User: The target is phosphoheptose isomerase from Bacillales.

Target sequence: MNVQEEGFLLTSFTAHYMNEMKKVLTQIDYSLAGEIVMKIAQTWQSGSKIFIFGNGGSASTASHFACDLSKMTIVEGLPRLKVIALTDNIPIMTAWANDVSYSDIFAQQLIPLVEKGDLVIGITGSGNSGNILKAFEAANAAGAITIALTGYKGGKVKALSQKCLVVPSDSMQVIEDVHSFLTHAFSLELRAMLLNYLPDQQLKLVGEMELTKIY

Starting minibinder: GDDLDDDFDDAQSAFYKFFYLLFSSLEDGDDDELDDELDDMLDTYDDLFKKFFGIDIDDLEDVVENKDKLTPDDVYALYLQFVRQFFRALRRRR

This is the structural model for those sequences.
Amino acid sequence: MNVQEEGFLLTSFTAHYMNEMKKVLTQIDYSLAGEIVMKIAQTWQSGSKIFIFGNGGSASTASHFACDLSKMTIVEGLPRLKVIALTDNIPIMTAWANDVSYSDIFAQQLIPLVEKGDLVIGITGSGNSGNILKAFEAANAAGAITIALTGYKGGKVKALSQKCLVVPSDSMQVIEDVHSFLTHAFSLELRAMLLNYLPDQQLKLVGEMELTKIY
Amino acid sequence: GDDLDDDFDDAQSAFYKFFYLLFSSLEDGDDDELDDELDDMLDTYDDLFKKFFGIDIDDLEDVVENKDKLTPDDVYALYLQFVRQFFRALRRRR
């Protein structure tokens, strides 16, 4: 065996990254993904609230998901989803982090707002961030439904979650991209579901130029 | 929740798993193990699908038997029909 036959030629890191994404995407529990969408739909139908949060890139994903759920799902004649990203109020996050602890930045926003039957979604690659764990403890104490999107093997948040969708990867970038893929898919599926809420009526979206294709 | 909440959660999880498996079966080639899993699932959950979604097992068996003729868009359209039954079931439980 010669050295050249064992050598690796990296033609493009983007192509390598695509192959890693493809591998991880085939390992996702899509039945659990569907259960999560149904839980969001149940939360909407009961008039309860949805709270979403995460750190770093997952904070961006949480805010983006809240934006999509709040706007893409508006159907004329139906009540709206009540979605709150706990990652959007920088002053309150920095006040808690500065005055008490970074671990408190999400839990302290939840405590005055969260009620039994509300849905709490944590987006966390490691599943071990202290501020996520404290927020889930506060959510569980209030009787909220707790769902985590994680990476690696789920982390400590798994034991605090009613549902935990684990992206089985040790690449934070792949984990974050798969979380973004999932939250887009959840938003699109929920939109399709709400358009079909009243089987005897032709419901339509509000604020959309027409796209006749779902995606 | 009560016992009906648990059965409803089981019914919706099975419902999603059925359509996930049906989507997975649209790949080229014959997959007898996947076909057997679809049939086993219909046998296992027929009472729950009828109870909560009003779905006749014979209709789902016909879908599985003819799955080679379905496109992904066809399966998605069928899924949306069952979404209407899901919301109907949620309204009846309230």

All structures and outcomes here are computed, and none comes from measurement. Does mutating the binder with Y20G, K51E, L78I and R91E improve its fit to the target?

Advisor: No, predicted binding worsens. In the parent, Tyr20 rests against target Tyr30, while Arg91 lies against target Tyr197 and hydrogen-bonds to its backbone. Binder Lys51 and Leu78 have no lasting contacts. The variant cannot be placed reliably; losing the ring or reversing a charge could matter, but neither is isolated.

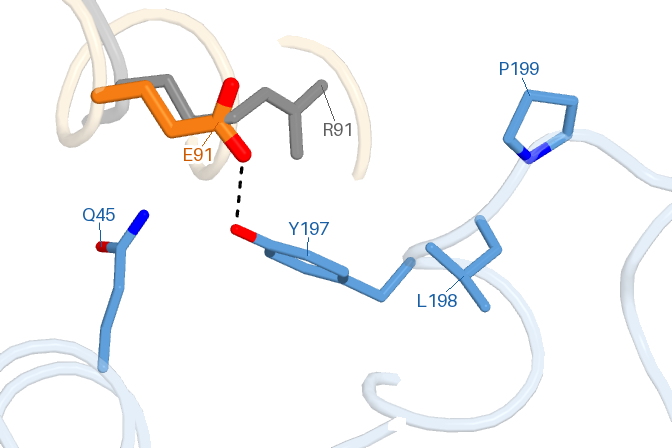
R91E near target Gln45 and Tyr197, with the old side chain gray, the new one orange and target residues blue. Each close-up shows one of several predicted models, with close polar atoms joined by dashes; only those that persist from model to model count as bonds in the text.

User: Does the Y20Q design bind more tightly than the parent?

Advisor: No, predicted binding is essentially unchanged. In helix 1, Gln20 still touches target Tyr30 and adds contact with Ser31, including a hydrogen bond to its backbone, while binder Tyr76 loses target Ile214. A ring seems unnecessary at position 20. The starting design remains the parent.

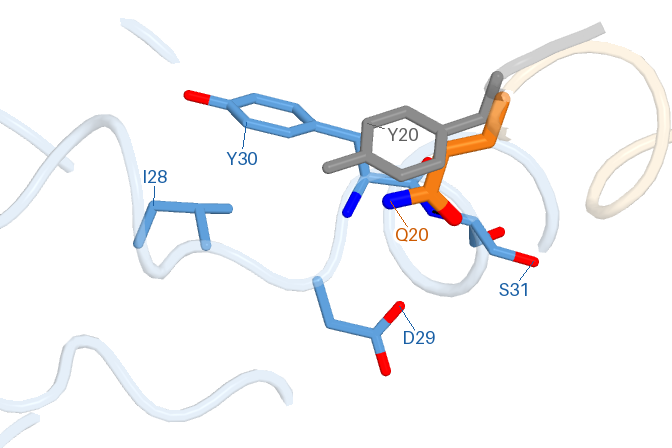
Y20Q with target Tyr30 and Ser31.

User: Is the combined effect of S13K, Y76F, A77K and F87L on affinity positive, negative or null?

Advisor: Positive, as predicted, and this design becomes the parent. Binder Lys13 touches target Glu35 without serine's hydrogen bond. In helix 4, Phe76 meets target Ala192 instead of Ile214, and position 77 stays out of contact. The smaller Leu87 keeps target Ala41 and Tyr197, gives up Trp44 and Met193, and hydrogen-bonds through its backbone to Gln45.

The binder also shifts. Its Tyr79 and Leu80 settle against target Met193, and Leu80's backbone replaces Arg84 in bonding to target Asn196. Binder Asp9 loses its salt bridge to target Lys39, and binder Tyr16 stops resting on target Glu189. Better hydrophobic seating may outweigh these losses, though no single mutation can be credited.

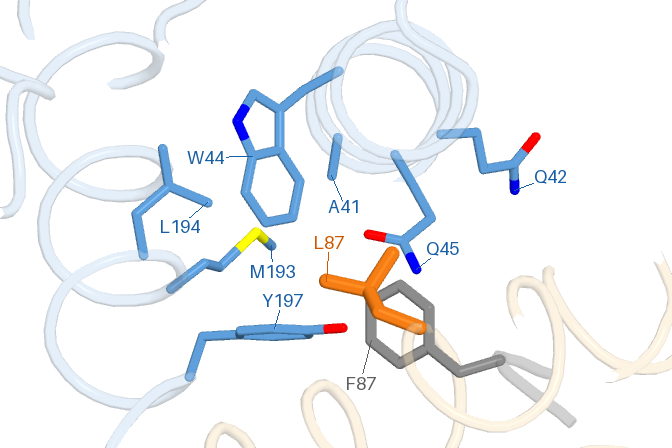
F87L with target Ala41, Trp44, Gln45, Met193 and Tyr197.

User: If a design with D59W, Y79T, V83I and R94S were built, would it beat the parent?

Advisor: Probably not; it is predicted to fall far short, with no dependable placement. The parent's Tyr79 hydrogen-bonds to target Glu189 and touches Met193, its Val83 meets target Met38 and Met193, and its Arg94 meets target Ser46. Binder Asp59 has no regular partner. Threonine may lack tyrosine's reach, but the other mutations could contribute.

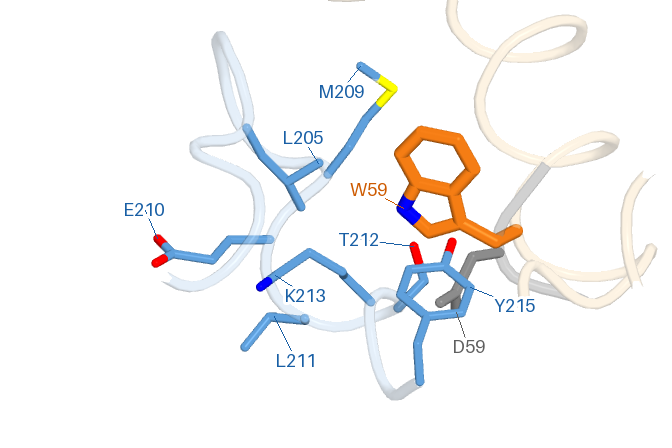
D59W with target Met209, Leu211 and Lys213.

User: Pick the word for binding with K13T, L78P, Q81E and R94F: stronger or weaker?

Advisor: Weaker, by a large predicted margin, and no clear bound arrangement emerges. The parent's Lys13, Gln81 and Arg94 touch target Glu35, Leu203 and Ser46, respectively. Its Leu78 has no stable contact, but proline there could distort helix 4, one possible cause among several.

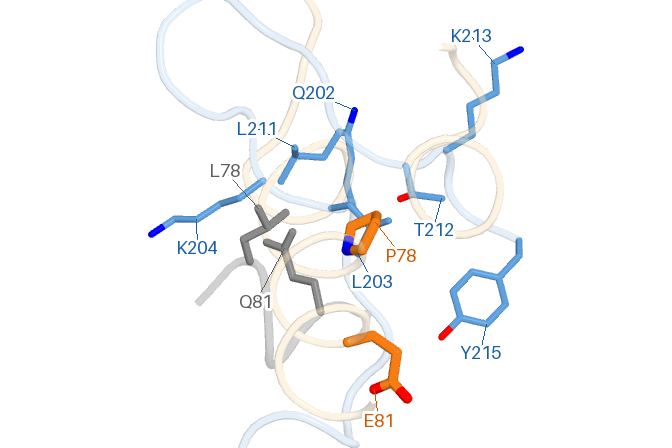
Q81E and L78P, laid onto the parent's pose, with target Leu203 and Leu211.

User: Does Q85S improve complementarity at the interface?

Advisor: No, predicted binding is unchanged. Neither side chain at this helix 4 position engages the target. Binder Arg84 gains a hydrogen bond to target Tyr197's backbone without evident benefit, and the parent stays.

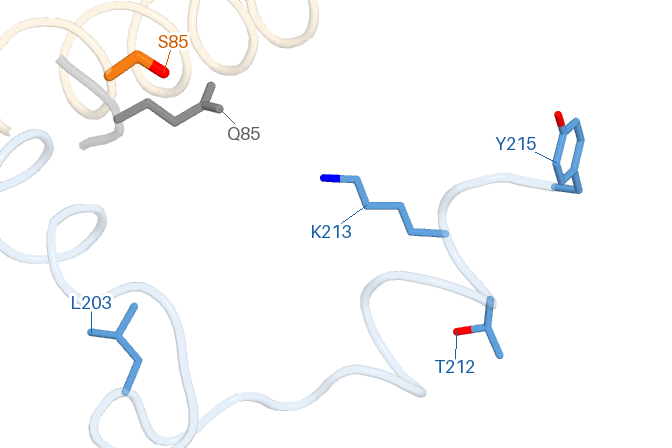
Q85S with target Leu203, Lys213 and Tyr215.

User: Does F86Y make the binder hold the target more tightly?

Advisor: No, modelled binding is about the same. Either ring lies against target Met38 and Gln42. The added hydroxyl hydrogen-bonds to Gln42, and binder Arg84 gains contact with target Asn196. The new bond may only repay the cost of taking the hydroxyl out of water. Phe86 stays.

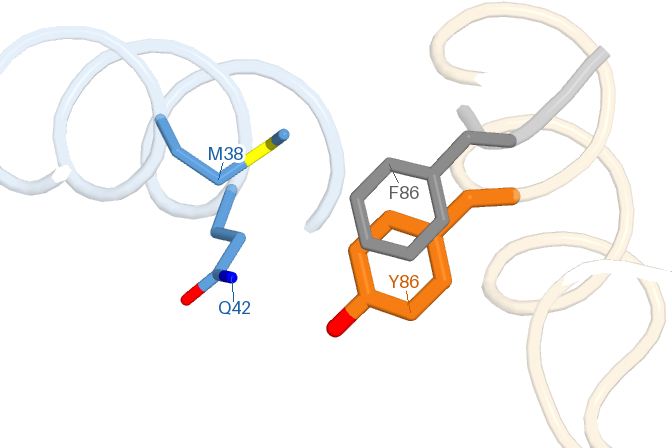
F86Y with target Met38 and Gln42.

User: Is the effect of K77Q on affinity positive, negative or null?

Advisor: Null, in the prediction. Gln77 reaches target Val206, whereas lysine had no consistent partner, and the binder shifts, with its Arg84 touching target Pro199. These contacts apparently add little, so Lys77 stays.

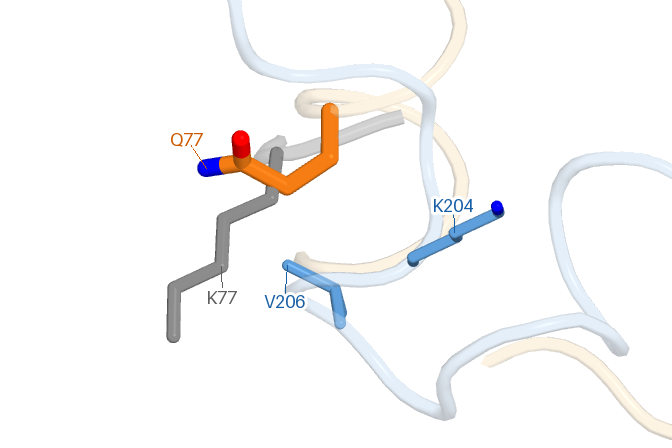
K77Q with target Lys204 and Val206.

User: Assuming the Y16H design were built, would it beat the parent?

Advisor: Most likely, yes; the predicted gain is large. In helix 1, Tyr16 rests on target Gly34, whereas His16 contacts Gly34, Glu35 and Met38. The smaller polar ring probably nestles better against this target helix, where glycine leaves room beside an acidic neighbour. This design becomes the parent.

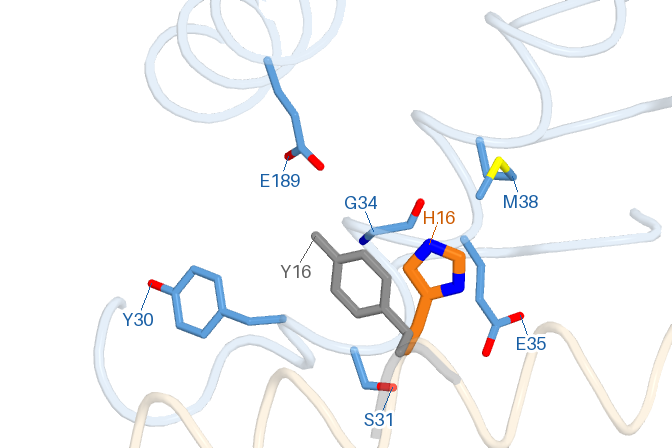
Y16H with target Gly34, Glu35 and Met38.

User: Stronger or weaker: which describes binding with Y20T, Q85W, L87I and R91K?

Advisor: Much weaker, as computed, and the binder's position becomes uncertain. The parent's Tyr20 covers target Tyr30 and Ser31, its Leu87 meets target Ala41, Gln42 and Tyr197, and its Arg91 touches target Gln45. Binder Gln85 has no lasting contact. Threonine and isoleucine branch near the backbone and may suit these helical sites poorly, though their effects are not separated.

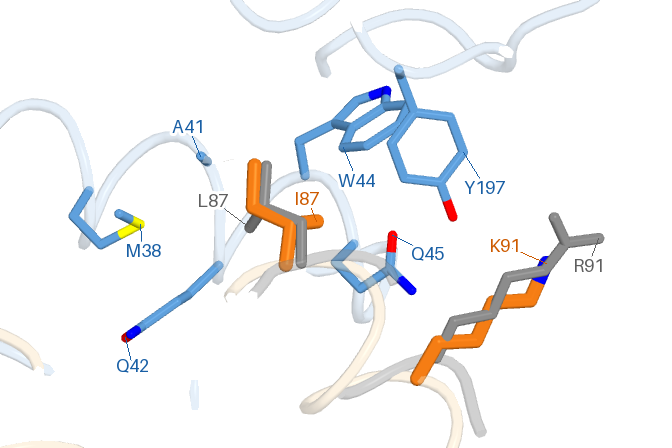
L87I and R91K with target Ala41, Gln42, Gln45 and Tyr197.

User: Does R91E alone improve the fit to the target?

Advisor: No, predicted binding is unchanged, and the parent stays. Arg91 leans on target Gln45, while Glu91 instead hydrogen-bonds to target Tyr197. Either charge seems acceptable, suggesting that R91E alone does not explain the first design's decline, although that design has a different parent.

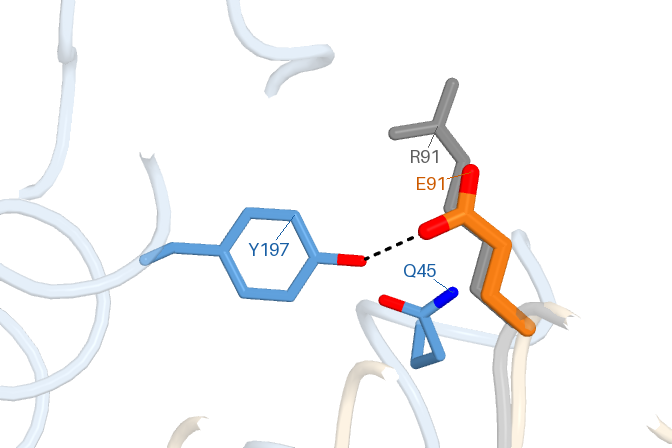
R91E with target Gln45 and Tyr197.

User: Does the Y79K design bind more tightly than the parent?

Advisor: No; predicted binding is far weaker, with no trustworthy placement. Binder Tyr79 hydrogen-bonds to target Glu189 and lies against Met193. Lysine could in principle pair with glutamate, but a flexible charged chain apparently cannot replace a rigid ring that covers methionine while positioning a hydroxyl.

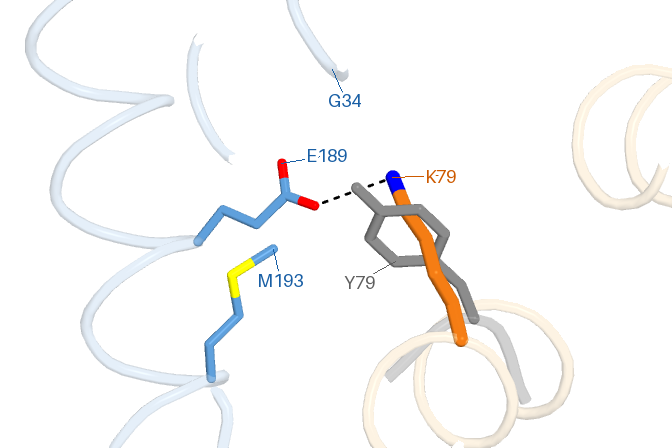
Y79K with target Glu189 and Met193.

User: Is D30S positive, negative or null for affinity?

Advisor: Null, as modelled. This binder loop position has no persistent target contact with either residue, which probably explains why its charge matters little. The mutation is not kept.

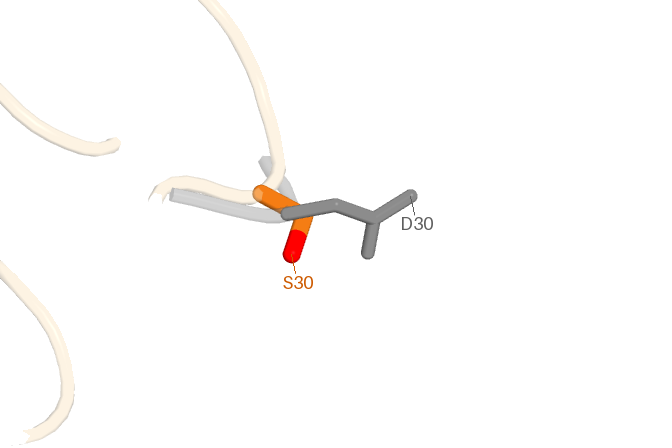
D30S, with the parent laid onto the new pose and no target residue close enough to draw.

User: If built, would the L90V design outdo the parent?

Advisor: Probably not; it is expected to fall far short. Binder Leu90 only grazes target Gln42 and Gln45, and Val90 loses even that. Such light contacts do not explain so large a drop. Valine's lower helix preference might unsettle the end of helix 4.

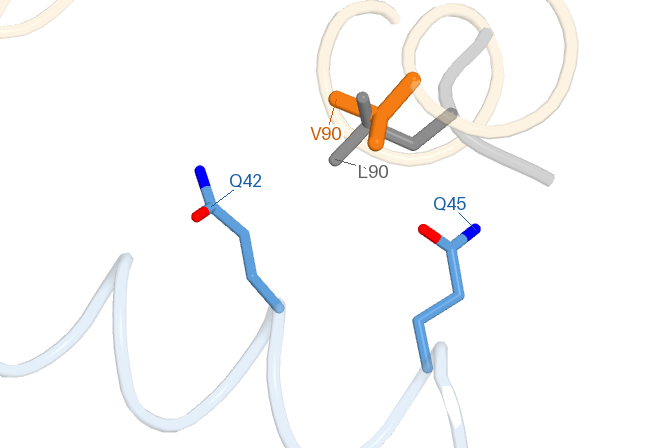
L90V with target Gln42 and Gln45.

User: Is binding stronger or weaker with K13S, E61F, R84K and R94T?

Advisor: Weaker, in the prediction, and the binder shifts. Its Ser13 hydrogen-bonds to target Glu35, where lysine simply made contact. Lys84 preserves contact with target Tyr197, and position 61 remains unengaged. Thr94 loses arginine's hydrogen bond to target Gln45's backbone and its contact with Ser46. That lost reach is a plausible but unisolated cause.

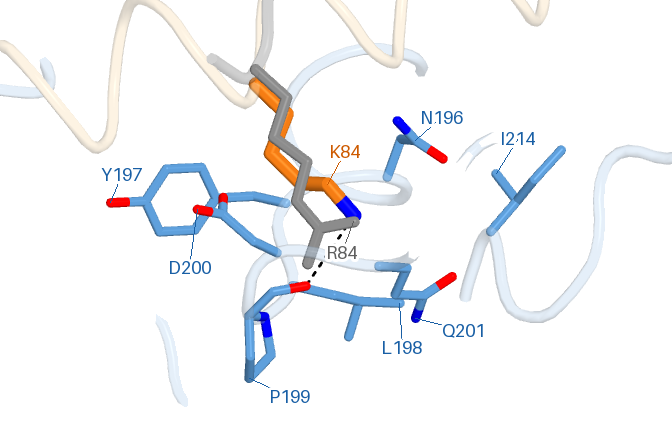
R84K with target Asn196, Tyr197 and Pro199.

User: Do D59A, V83I, R84E and R94K together improve complementarity?

Advisor: No, predicted binding worsens greatly. Binder Ala59 loses a faint contact with target Leu211. Ile83 still meets target Met38 and Met193, and Glu84 still meets target Tyr197. Lys94 merely brushes target Ser46 and loses the bond to Gln45's backbone. That loss, extra bulk at 83 or charge reversal at 84 could each contribute.

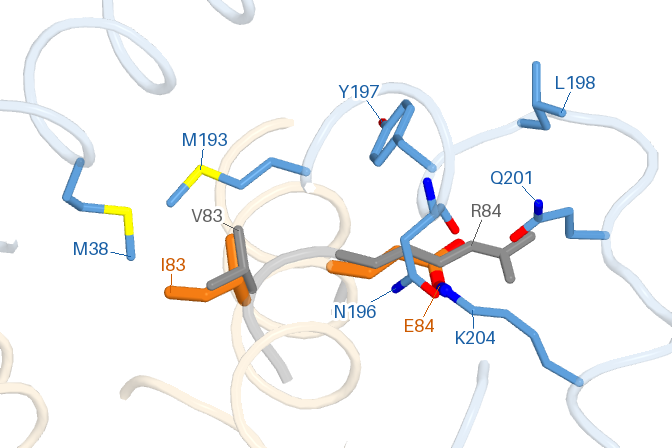
R84E and V83I with target Met38, Met193 and Tyr197.

User: Does a design with K51E, Q85L, F86I and R88L bind more tightly than the parent?

Advisor: No; modelled binding is weaker. Binder positions 51 and 85 stay out of contact. Ile86 keeps target Met38 but loses Gln42, and Leu88 touches target Tyr197 without arginine's hydrogen bond to its backbone. The binder shifts and its Arg91 gains a bond to Tyr197, apparently too little to offset the combined changes.

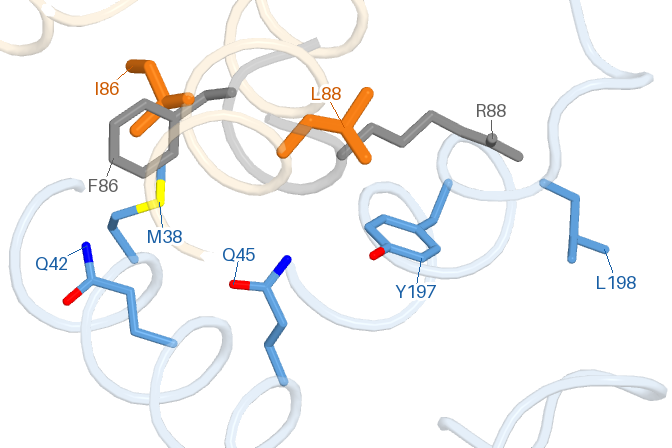
R88L and F86I with target Met38, Gln42 and Tyr197.

User: Which design is best overall, and what does this target want from a binder?

Advisor: The best carries S13K, Y16H, Y76F, A77K and F87L, and its predicted binding is far better than the start's.

Final sequence: GDDLDDDFDDAQKAFHKFFYLLFSSLEDGDDDELDDELDDMLDTYDDLFKKFFGIDIDDLEDVVENKDKLTPDDVFKLYLQFVRQFLRALRRRR

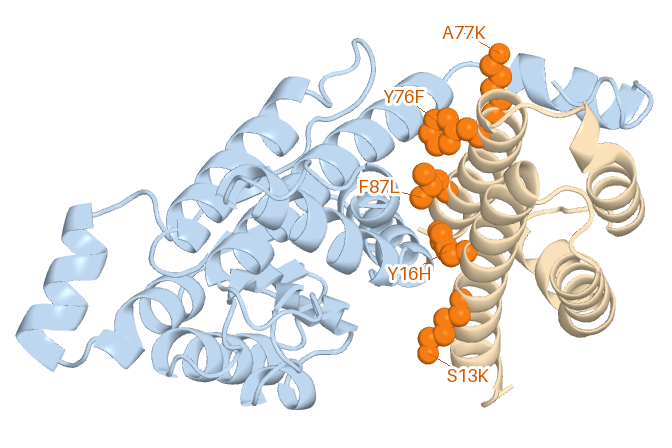
The final complex, with the target pale blue, the binder pale orange and side chains differing from the start as orange spheres.

The predictions favor an interface carried by binder helices 1 and 4. The clearest single gain is a compact histidine at 16, against target Gly34, Glu35 and Met38. They also favor tyrosine at 79, linking target Glu189 and Met193, and leucine at 90.

Hydrophobic binder residues Phe76, Leu80, Val83, Phe86 and Leu87 cover the target surface around Met38, Ala41, Ala192, Met193 and Tyr197. Arginines at 88 and 94 reach the target's backbone and look worth keeping, though that evidence comes from combined mutations. There is latitude for glutamine at 20 or 77, serine at 30 or 85, tyrosine at 86 and glutamate at 91.

The predictions argue against lysine at 79 and valine at 90 and, less certainly, against proline or new isoleucines and threonines in helix 4. An added hydrogen bond does not by itself ensure better predicted binding.